# Nanobody design against a UrcA family protein

Target, a UrcA family protein from Sinirhodobacter populi: MAAVRHIAGLVLPALLASGMARAQDAAPEPPKEEIAYLGIETRMIDPELVEMRAALKGGASDEAITAYLRCAVAQYALIRGMDTARQIRTVVSERFGKWTGEAVYMIGKGHPRGFDRVEAQEMVGECAVKGIPTV

Starting nanobody, numbered sequentially like the target: QVQLQESGGGLVQAGGSLRLSCAASGTSFGLYDMGWYRQAPGKQREWVAGILFNGIAEYADFVKGRFTISRDNAKNTVFLQMNSLKPEDTAVYYCNRGLFGRSEGNGPWGKGTQVTVSS

Predicted complex (target, then binder):
Amino acid sequence: MAAVRHIAGLVLPALLASGMARAQDAAPEPPKEEIAYLGIETRMIDPELVEMRAALKGGASDEAITAYLRCAVAQYALIRGMDTARQIRTVVSERFGKWTGEAVYMIGKGHPRGFDRVEAQEMVGECAVKGIPTV
Amino acid sequence: QVQLQESGGGLVQAGGSLRLSCAASGTSFGLYDMGWYRQAPGKQREWVAGILFNGIAEYADFVKGRFTISRDNAKNTVFLQMNSLKPEDTAVYYCNRGLFGRSEGNGPWGKGTQVTVSS
Repeated sequence: MAAVRHIAGLVLPALLASGMARAQDAAPEPPKEEIAYLGIETRMIDPELVEMRAALKGGASDEAITAYLRCAVAQYALIRGMDTARQIRTVVSERFGKWTGEAVYMIGKGHPRGFDRVEAQEMVGECAVKGIPTV
Repeated sequence: QVQLQESGGGLVQAGGSLRLSCAASGTSFGLYDMGWYRQAPGKQREWVAGILFNGIAEYADFVKGRFTISRDNAKNTVFLQMNSLKPEDTAVYYCNRGLFGRSEGNGPWGKGTQVTVSS
């Protein structure tokens, strides 16, 4: 419920206000919540290119959504019988605490190039340790 | 506006079978990986099974061996064959784009189809 912000005509009143002192704390710091992972959509663009869309709430930065995408594509690659994925592009956005990531990955076997490579088996293990969901 | 229409639910005794269908409107259905989800009263929606565009399937542990997901891309349809049904399978079943387990951000959702398994 929206706590009435100190509004008070001024001097007020007290601001009974005090009662929401904790809230004033509403410093610009984002809320510290447990991350709620909202799901991944996948679509084939090309036999080796997959488009992924992920969403979550409770993250403090774009790192969480990027990690979610990497965990998802790692498992996706394994399901497809592949062992690597490479990021082609990723767009991240946030509105009202909900983070959305849209990415294109190339999945394949055995020929890693570039710094954005995901080694699928290794990544799935890392995600499990970090508590980031896979299917 | 993407439309997903689930059908095939009903009332069945434990041990029985049902086959659910998901008709998708819109283009490019055959390019999407698809999933079945379910929601029992008072519980969160949970992933049941997923199928890649090429027919590779994955299943939640609680349905392995009992449910089979399949697709007919020519008819823009995904199916869920449910065998050996248990009262715990009672839920509204939904299909959606998305292979993997979380669903709260994967709108839009259809109306679902009710499955009720009596003891």

All structures and outcomes here are computed predictions, not experimental measurements.

Round 1. Would Y32Q with D33F, both in CDR1, compromise the hold of the starting binder, our first reference? Prediction: yes, severely. Binder Y32 rests against target R43, while D33 hydrogen-bonds to target T42 and Y76. The variant has no reliable pose. Glutamine removes an aromatic ring and phenylalanine cannot make side-chain hydrogen bonds, so either could be responsible.

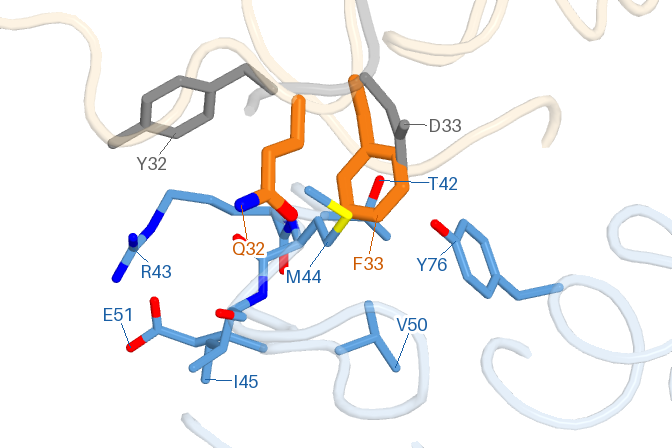
D33F and Y32Q on the earlier pose near target T42, R43 and Y76, with old side chains gray, new ones orange and target residues blue. In every panel, a dashed line is a polar contact in that particular model; only those that persist from model to model count as bonds in the text.

Round 2. Is the CDR3 variant G107Q worse at binding than the reference? Prediction: yes, much worse. Binder G107 only grazes target E41, and with glutamine the model cannot place the binder with confidence. The loop may need glycine's small size or backbone freedom here.

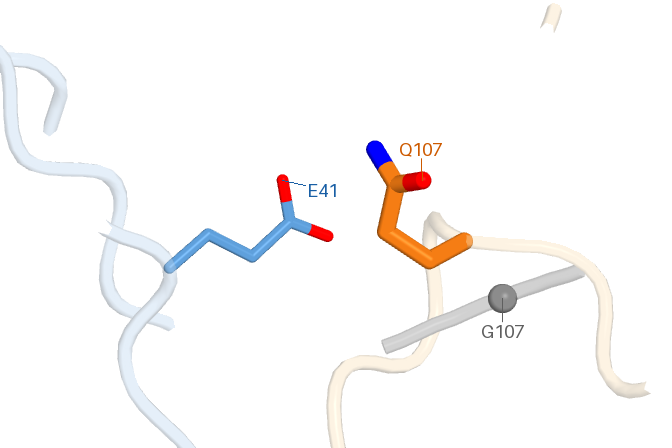
G107Q on the earlier pose, beside target E41.

Round 3. Will L31V in CDR1 let the binder engage the target more strongly? Prediction: no, far less strongly. Binder L31 makes a backbone hydrogen bond with target M44, and the variant finds no dependable pose. Valine branches next to the backbone, which may hinder the shape this pairing needs.

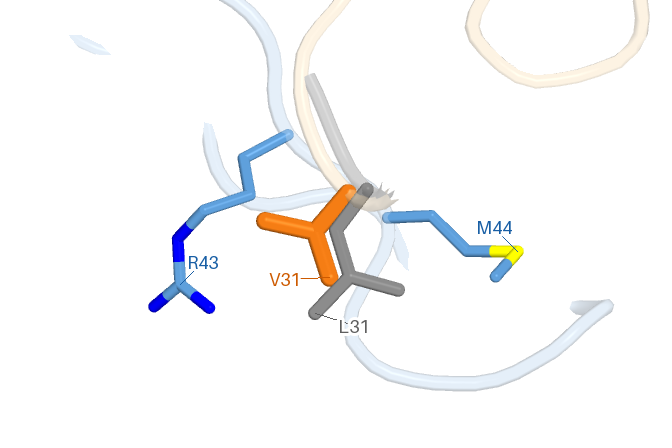
L31V on the earlier pose, near target R43 and M44.

Round 4. Would L31G weaken the binder's hold? Prediction: unlikely; the hold would probably tighten. The backbone bond to target M44 survives without the leucine side chain. No new contact explains the gain, but glycine may let CDR1 settle more easily against the target strand. L31G joins the reference.

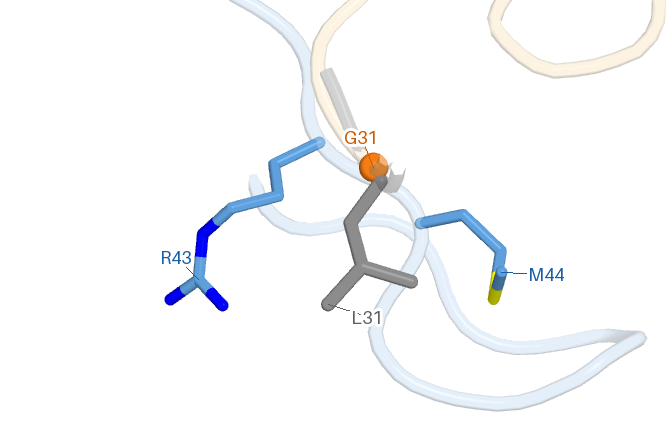
L31G near target R43 and M44.

Round 5. Does combining Y32L in CDR1 with F100V and R102M in CDR3 make a worse binder? Prediction: yes, far worse. In the reference, Y32 lies against target R43, F100 against I79 and V135, and R102 brushes L38 and G39. No convincing pose remains. Losing two aromatic rings is a plausible cause, though the changes cannot be separated.

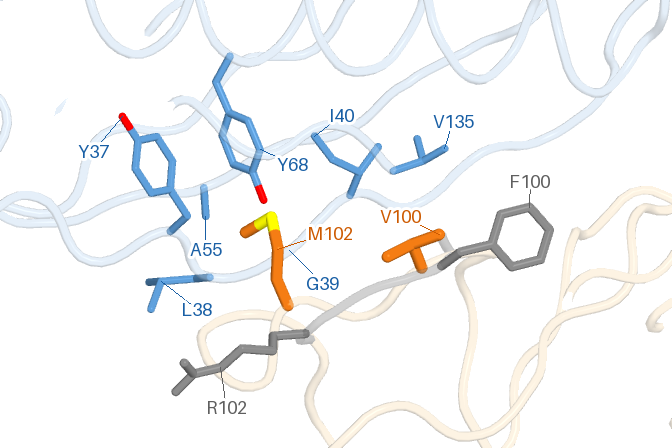
R102M and F100V on the earlier pose, near target L38, G39 and V135.

Round 6. Will R102N alone strengthen engagement? Prediction: no, the binder engages about as strongly. Arginine's light touch on target L38 and G39 gives way to a backbone hydrogen bond with G39. Neither that bond nor the lost positive charge seems to matter much, and the reference stands.

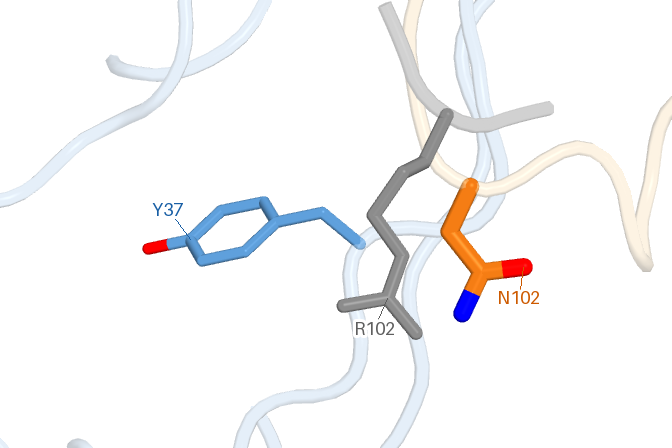
R102N beside target Y37.

Round 7. Would L99I with R102G, both in CDR3, compromise the hold? Prediction: unlikely; it probably stays the same. Isoleucine packs against target Y76 as leucine does, and G102 skims Y37 through G39. Binder G105 loses its backbone bond to target L38 at no evident net cost. A similar hydrophobic side chain appears to serve at 99, but neither change is kept.

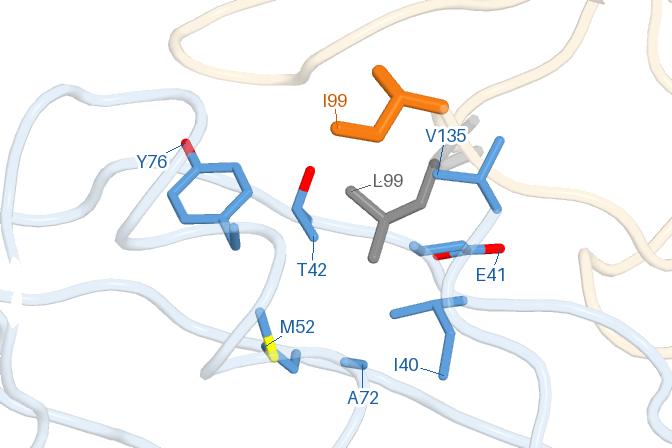
L99I among target I40, T42, A72 and Y76.

Round 8. Is the CDR3 variant with L99S, G101N and R102I a poorer binder than the reference? Prediction: yes, it is worse. N101 gains a hydrogen bond to the backbone of target T134, and I102 packs against L38 and G39. However, S99 no longer covers target Y76, binder D33 stops packing there too, and the bond from binder G105 to target L38 disappears. Uncovering Y76 may outweigh the gains.

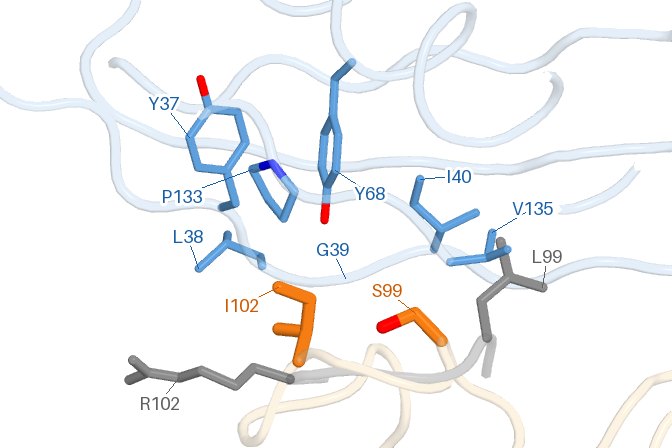
R102I and L99S near target L38, G39 and I40.

Round 9. Will Y32E in CDR1 give stronger engagement? Prediction: no, much weaker. Glutamate might seem a natural partner for target R43, yet no credible pose emerges. This single change suggests that the tyrosine ring lying against the arginine offers something an opposite charge cannot replace, consistent with rounds 1 and 5.

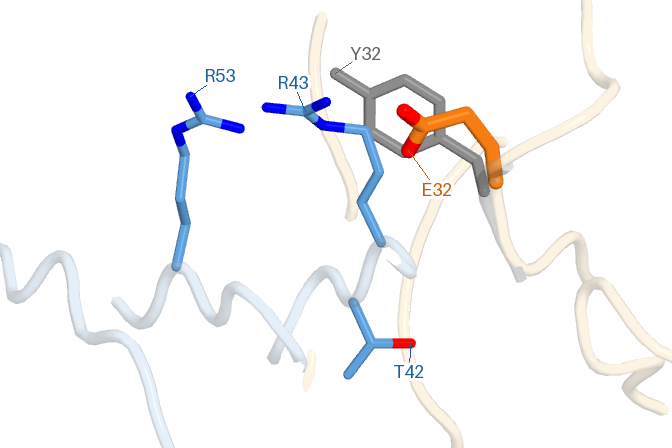
Y32E on the earlier pose, near target T42, R43 and R53.

Round 10. Would E58V in CDR2, with R102N and N106M in CDR3, loosen the hold? Prediction: unlikely; it would probably tighten. Valine keeps glutamate's contact with target I79 and better matches its hydrophobic character. M106 packs along target G39, I40 and E41, which asparagine only brushes, while N102 stays peripheral. Since R102N alone is neutral, the other two are likelier contributors. All three enter the reference.

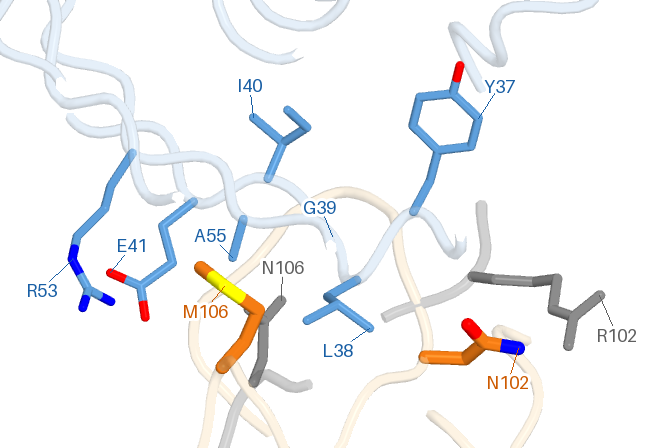
N106M and R102N along target Y37 through E41.

Round 11. Is the CDR3 variant with G101A and E104P worse at binding than the reference? Prediction: no, it is far better. Binder E104 has no steady contact, whereas P104 forms a backbone hydrogen bond with target I40. Position 101 trades a faint contact with target G39 for one with V135. The pose shifts, bringing binder N54 against target M44, L99 against I79 and F100 against T42. Binder D33 loses its hydrogen bond to target Y76, W47 leaves V135, and F53 leaves R80. Both changes restrict the backbone and may together stiffen CDR3 in a useful shape. Both are carried forward.

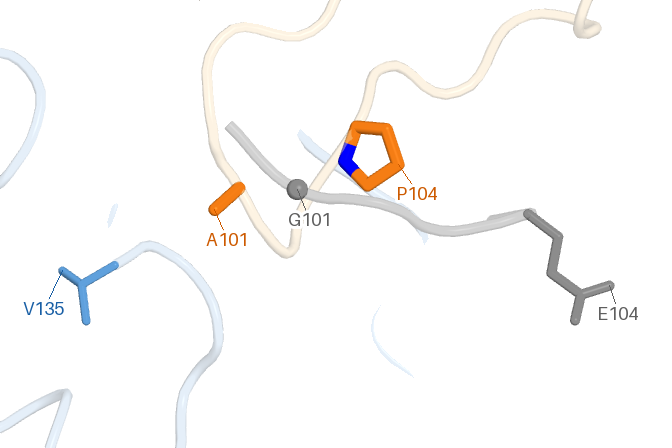
E104P and G101A near target V135, with the old binder laid onto the new pose.

Round 12. Will I56G in CDR2 make the binder engage more strongly? Prediction: no, about as strongly. Isoleucine only just reaches target I79 and R80, and glycine has no lasting contact, while binder F100 picks up packing on target Y76 and I79. The side chain at 56 seems dispensable. The reference is unchanged.

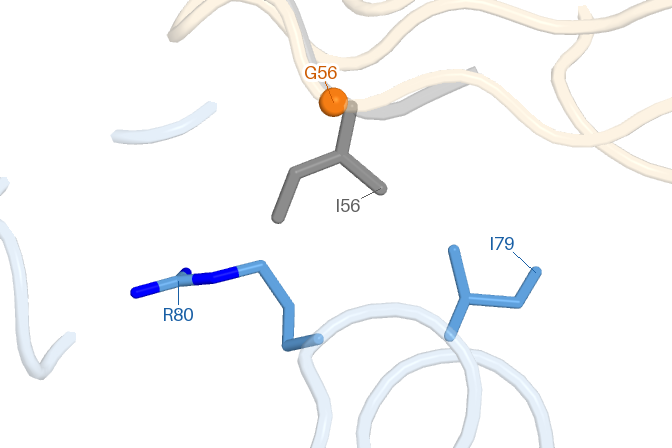
I56G near target I79 and R80.

Round 13. Would G31L in CDR1, with P104E and G105S in CDR3, compromise the hold? Prediction: yes, greatly. L31 keeps the backbone bond to target M44 and adds packing on R43, but E104 lacks proline's bond to I40. S105 makes only glancing contacts, as glycine does. Binder D33 and W47 regain older contacts while N54, L99 and F100 lose their newer ones. The interface seems to slip toward its earlier arrangement, with no single change clearly responsible.

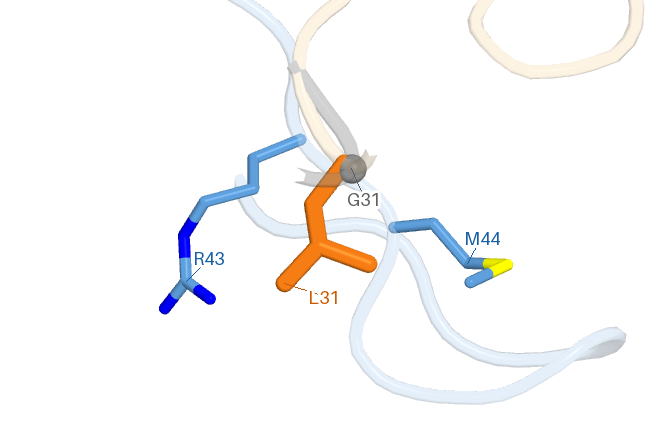
G31L near target R43 and M44, with the old binder laid onto the new pose.

Round 14. Does G31L paired with M106I in CDR3 give a worse binder? Prediction: yes, considerably worse. L31 again adds packing on target R43. Binder M106 spans target G39, E41 and R53 through A55, and its backbone hydrogen-bonds to E41. Isoleucine gains I40 but loses A55 and that bond, perhaps because it is shorter and branched. Binder N54 also leaves target M44, L99 leaves I79, and S103 leaves I40. Round 4 makes leucine suspect too, so methionine's share is uncertain.

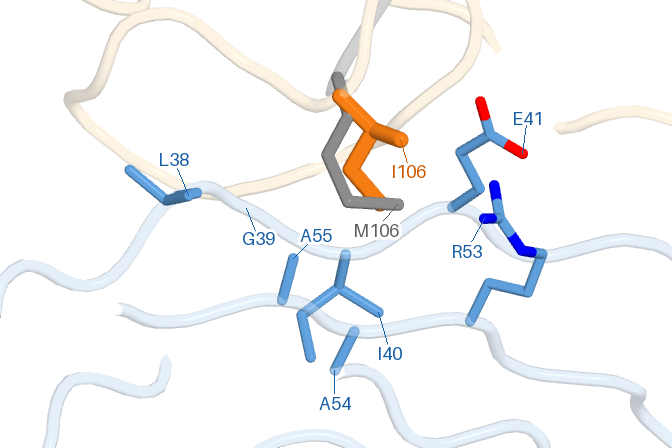
M106I among target G39, I40, E41, R53, A54 and A55.

Round 15. Will G105F in CDR3 strengthen engagement? Prediction: no, it weakens it sharply. Glycine lightly touches target I40 and E41, whereas phenylalanine packs on E41, R53 through A55, and T100. But the pose moves: binder F100 exchanges target T42 for Y76, I79 and T134, N102 leaves P133, and S103 leaves I40. The ring apparently gains its contacts by displacing the rest of the loop.

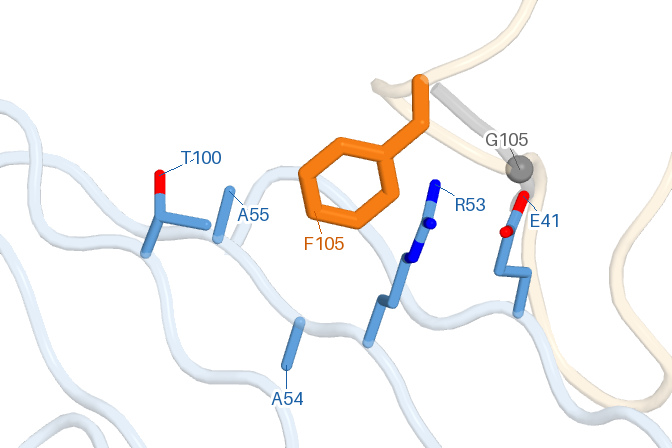
G105F near target E41, R53, A54, A55 and T100, with the old binder laid onto the new pose.

Round 16. Would G98K, P104S and G107S, all in CDR3, compromise the hold? Prediction: yes, markedly. K98 merely grazes target I40, as glycine does. S104 loses the backbone bond to I40, and S107 bonds to target E41 through its side chain in place of its backbone. Some older contacts return, but binder N54 leaves target M44, R97 leaves E41, and L99 leaves I79. Altered loop shape is a plausible explanation, although no change is isolated.

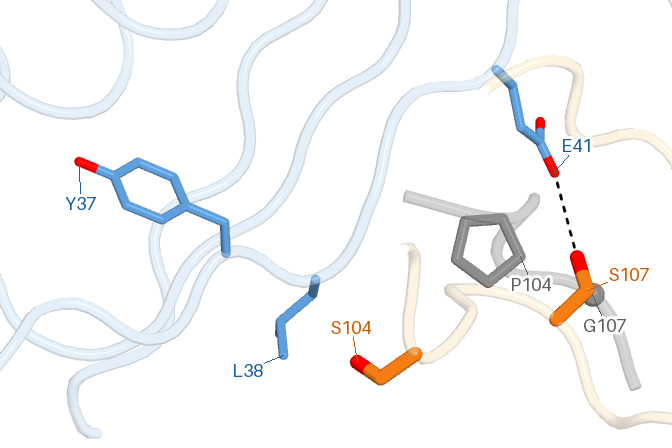
P104S and G107S near target Y37, L38 and E41, with the old binder laid onto the new pose.

The best design comes from round 11 and carries L31G, E58V, G101A, R102N, E104P and N106M. It has a confidently modelled interface and is predicted to bind far better than the start.

Final sequence: QVQLQESGGGLVQAGGSLRLSCAASGTSFGGYDMGWYRQAPGKQREWVAGILFNGIAVYADFVKGRFTISRDNAKNTVFLQMNSLKPEDTAVYYCNRGLFANSPGMGPWGKGTQVTVSS

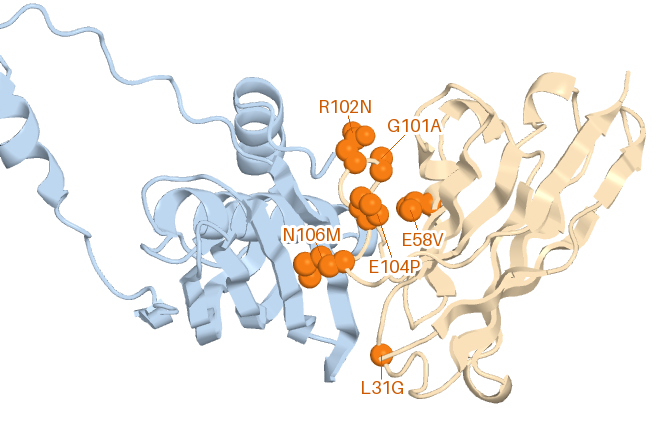
The final complex, with the target pale blue, the binder pale orange and side chains that differ from the start as orange spheres.

The predictions favor a binder that hydrogen-bonds along the target strand from I40 to M44. Binder G31 pairs with M44, D33 with T42 and P104 with I40, while the backbones of M106 and G107 reach E41. Glycine is preferred at 31, tyrosine at 32 against target R43, and glycine at 105 and 107. Binder R97 adds a salt bridge to target E41, although it also sits near the like-charged R53.

They also favor hydrophobic cover for the target helix from A72 to R80, supplied by binder L52, V58, L99 and F100, and a long, flexible side chain at 106 reaching target R53 through A55. Binder N102 and S103 hydrogen-bond to the target's tail, and S103 also to Y68. Positions 56 and 102 appear tolerant where tested. The predictions argue against valine at 31, replacing Y32, or adding bulk at 105 or 107, and more tentatively against a small polar residue at 99 or giving up P104. Extra contacts appear to be a poor trade when they disturb the fit of CDR3.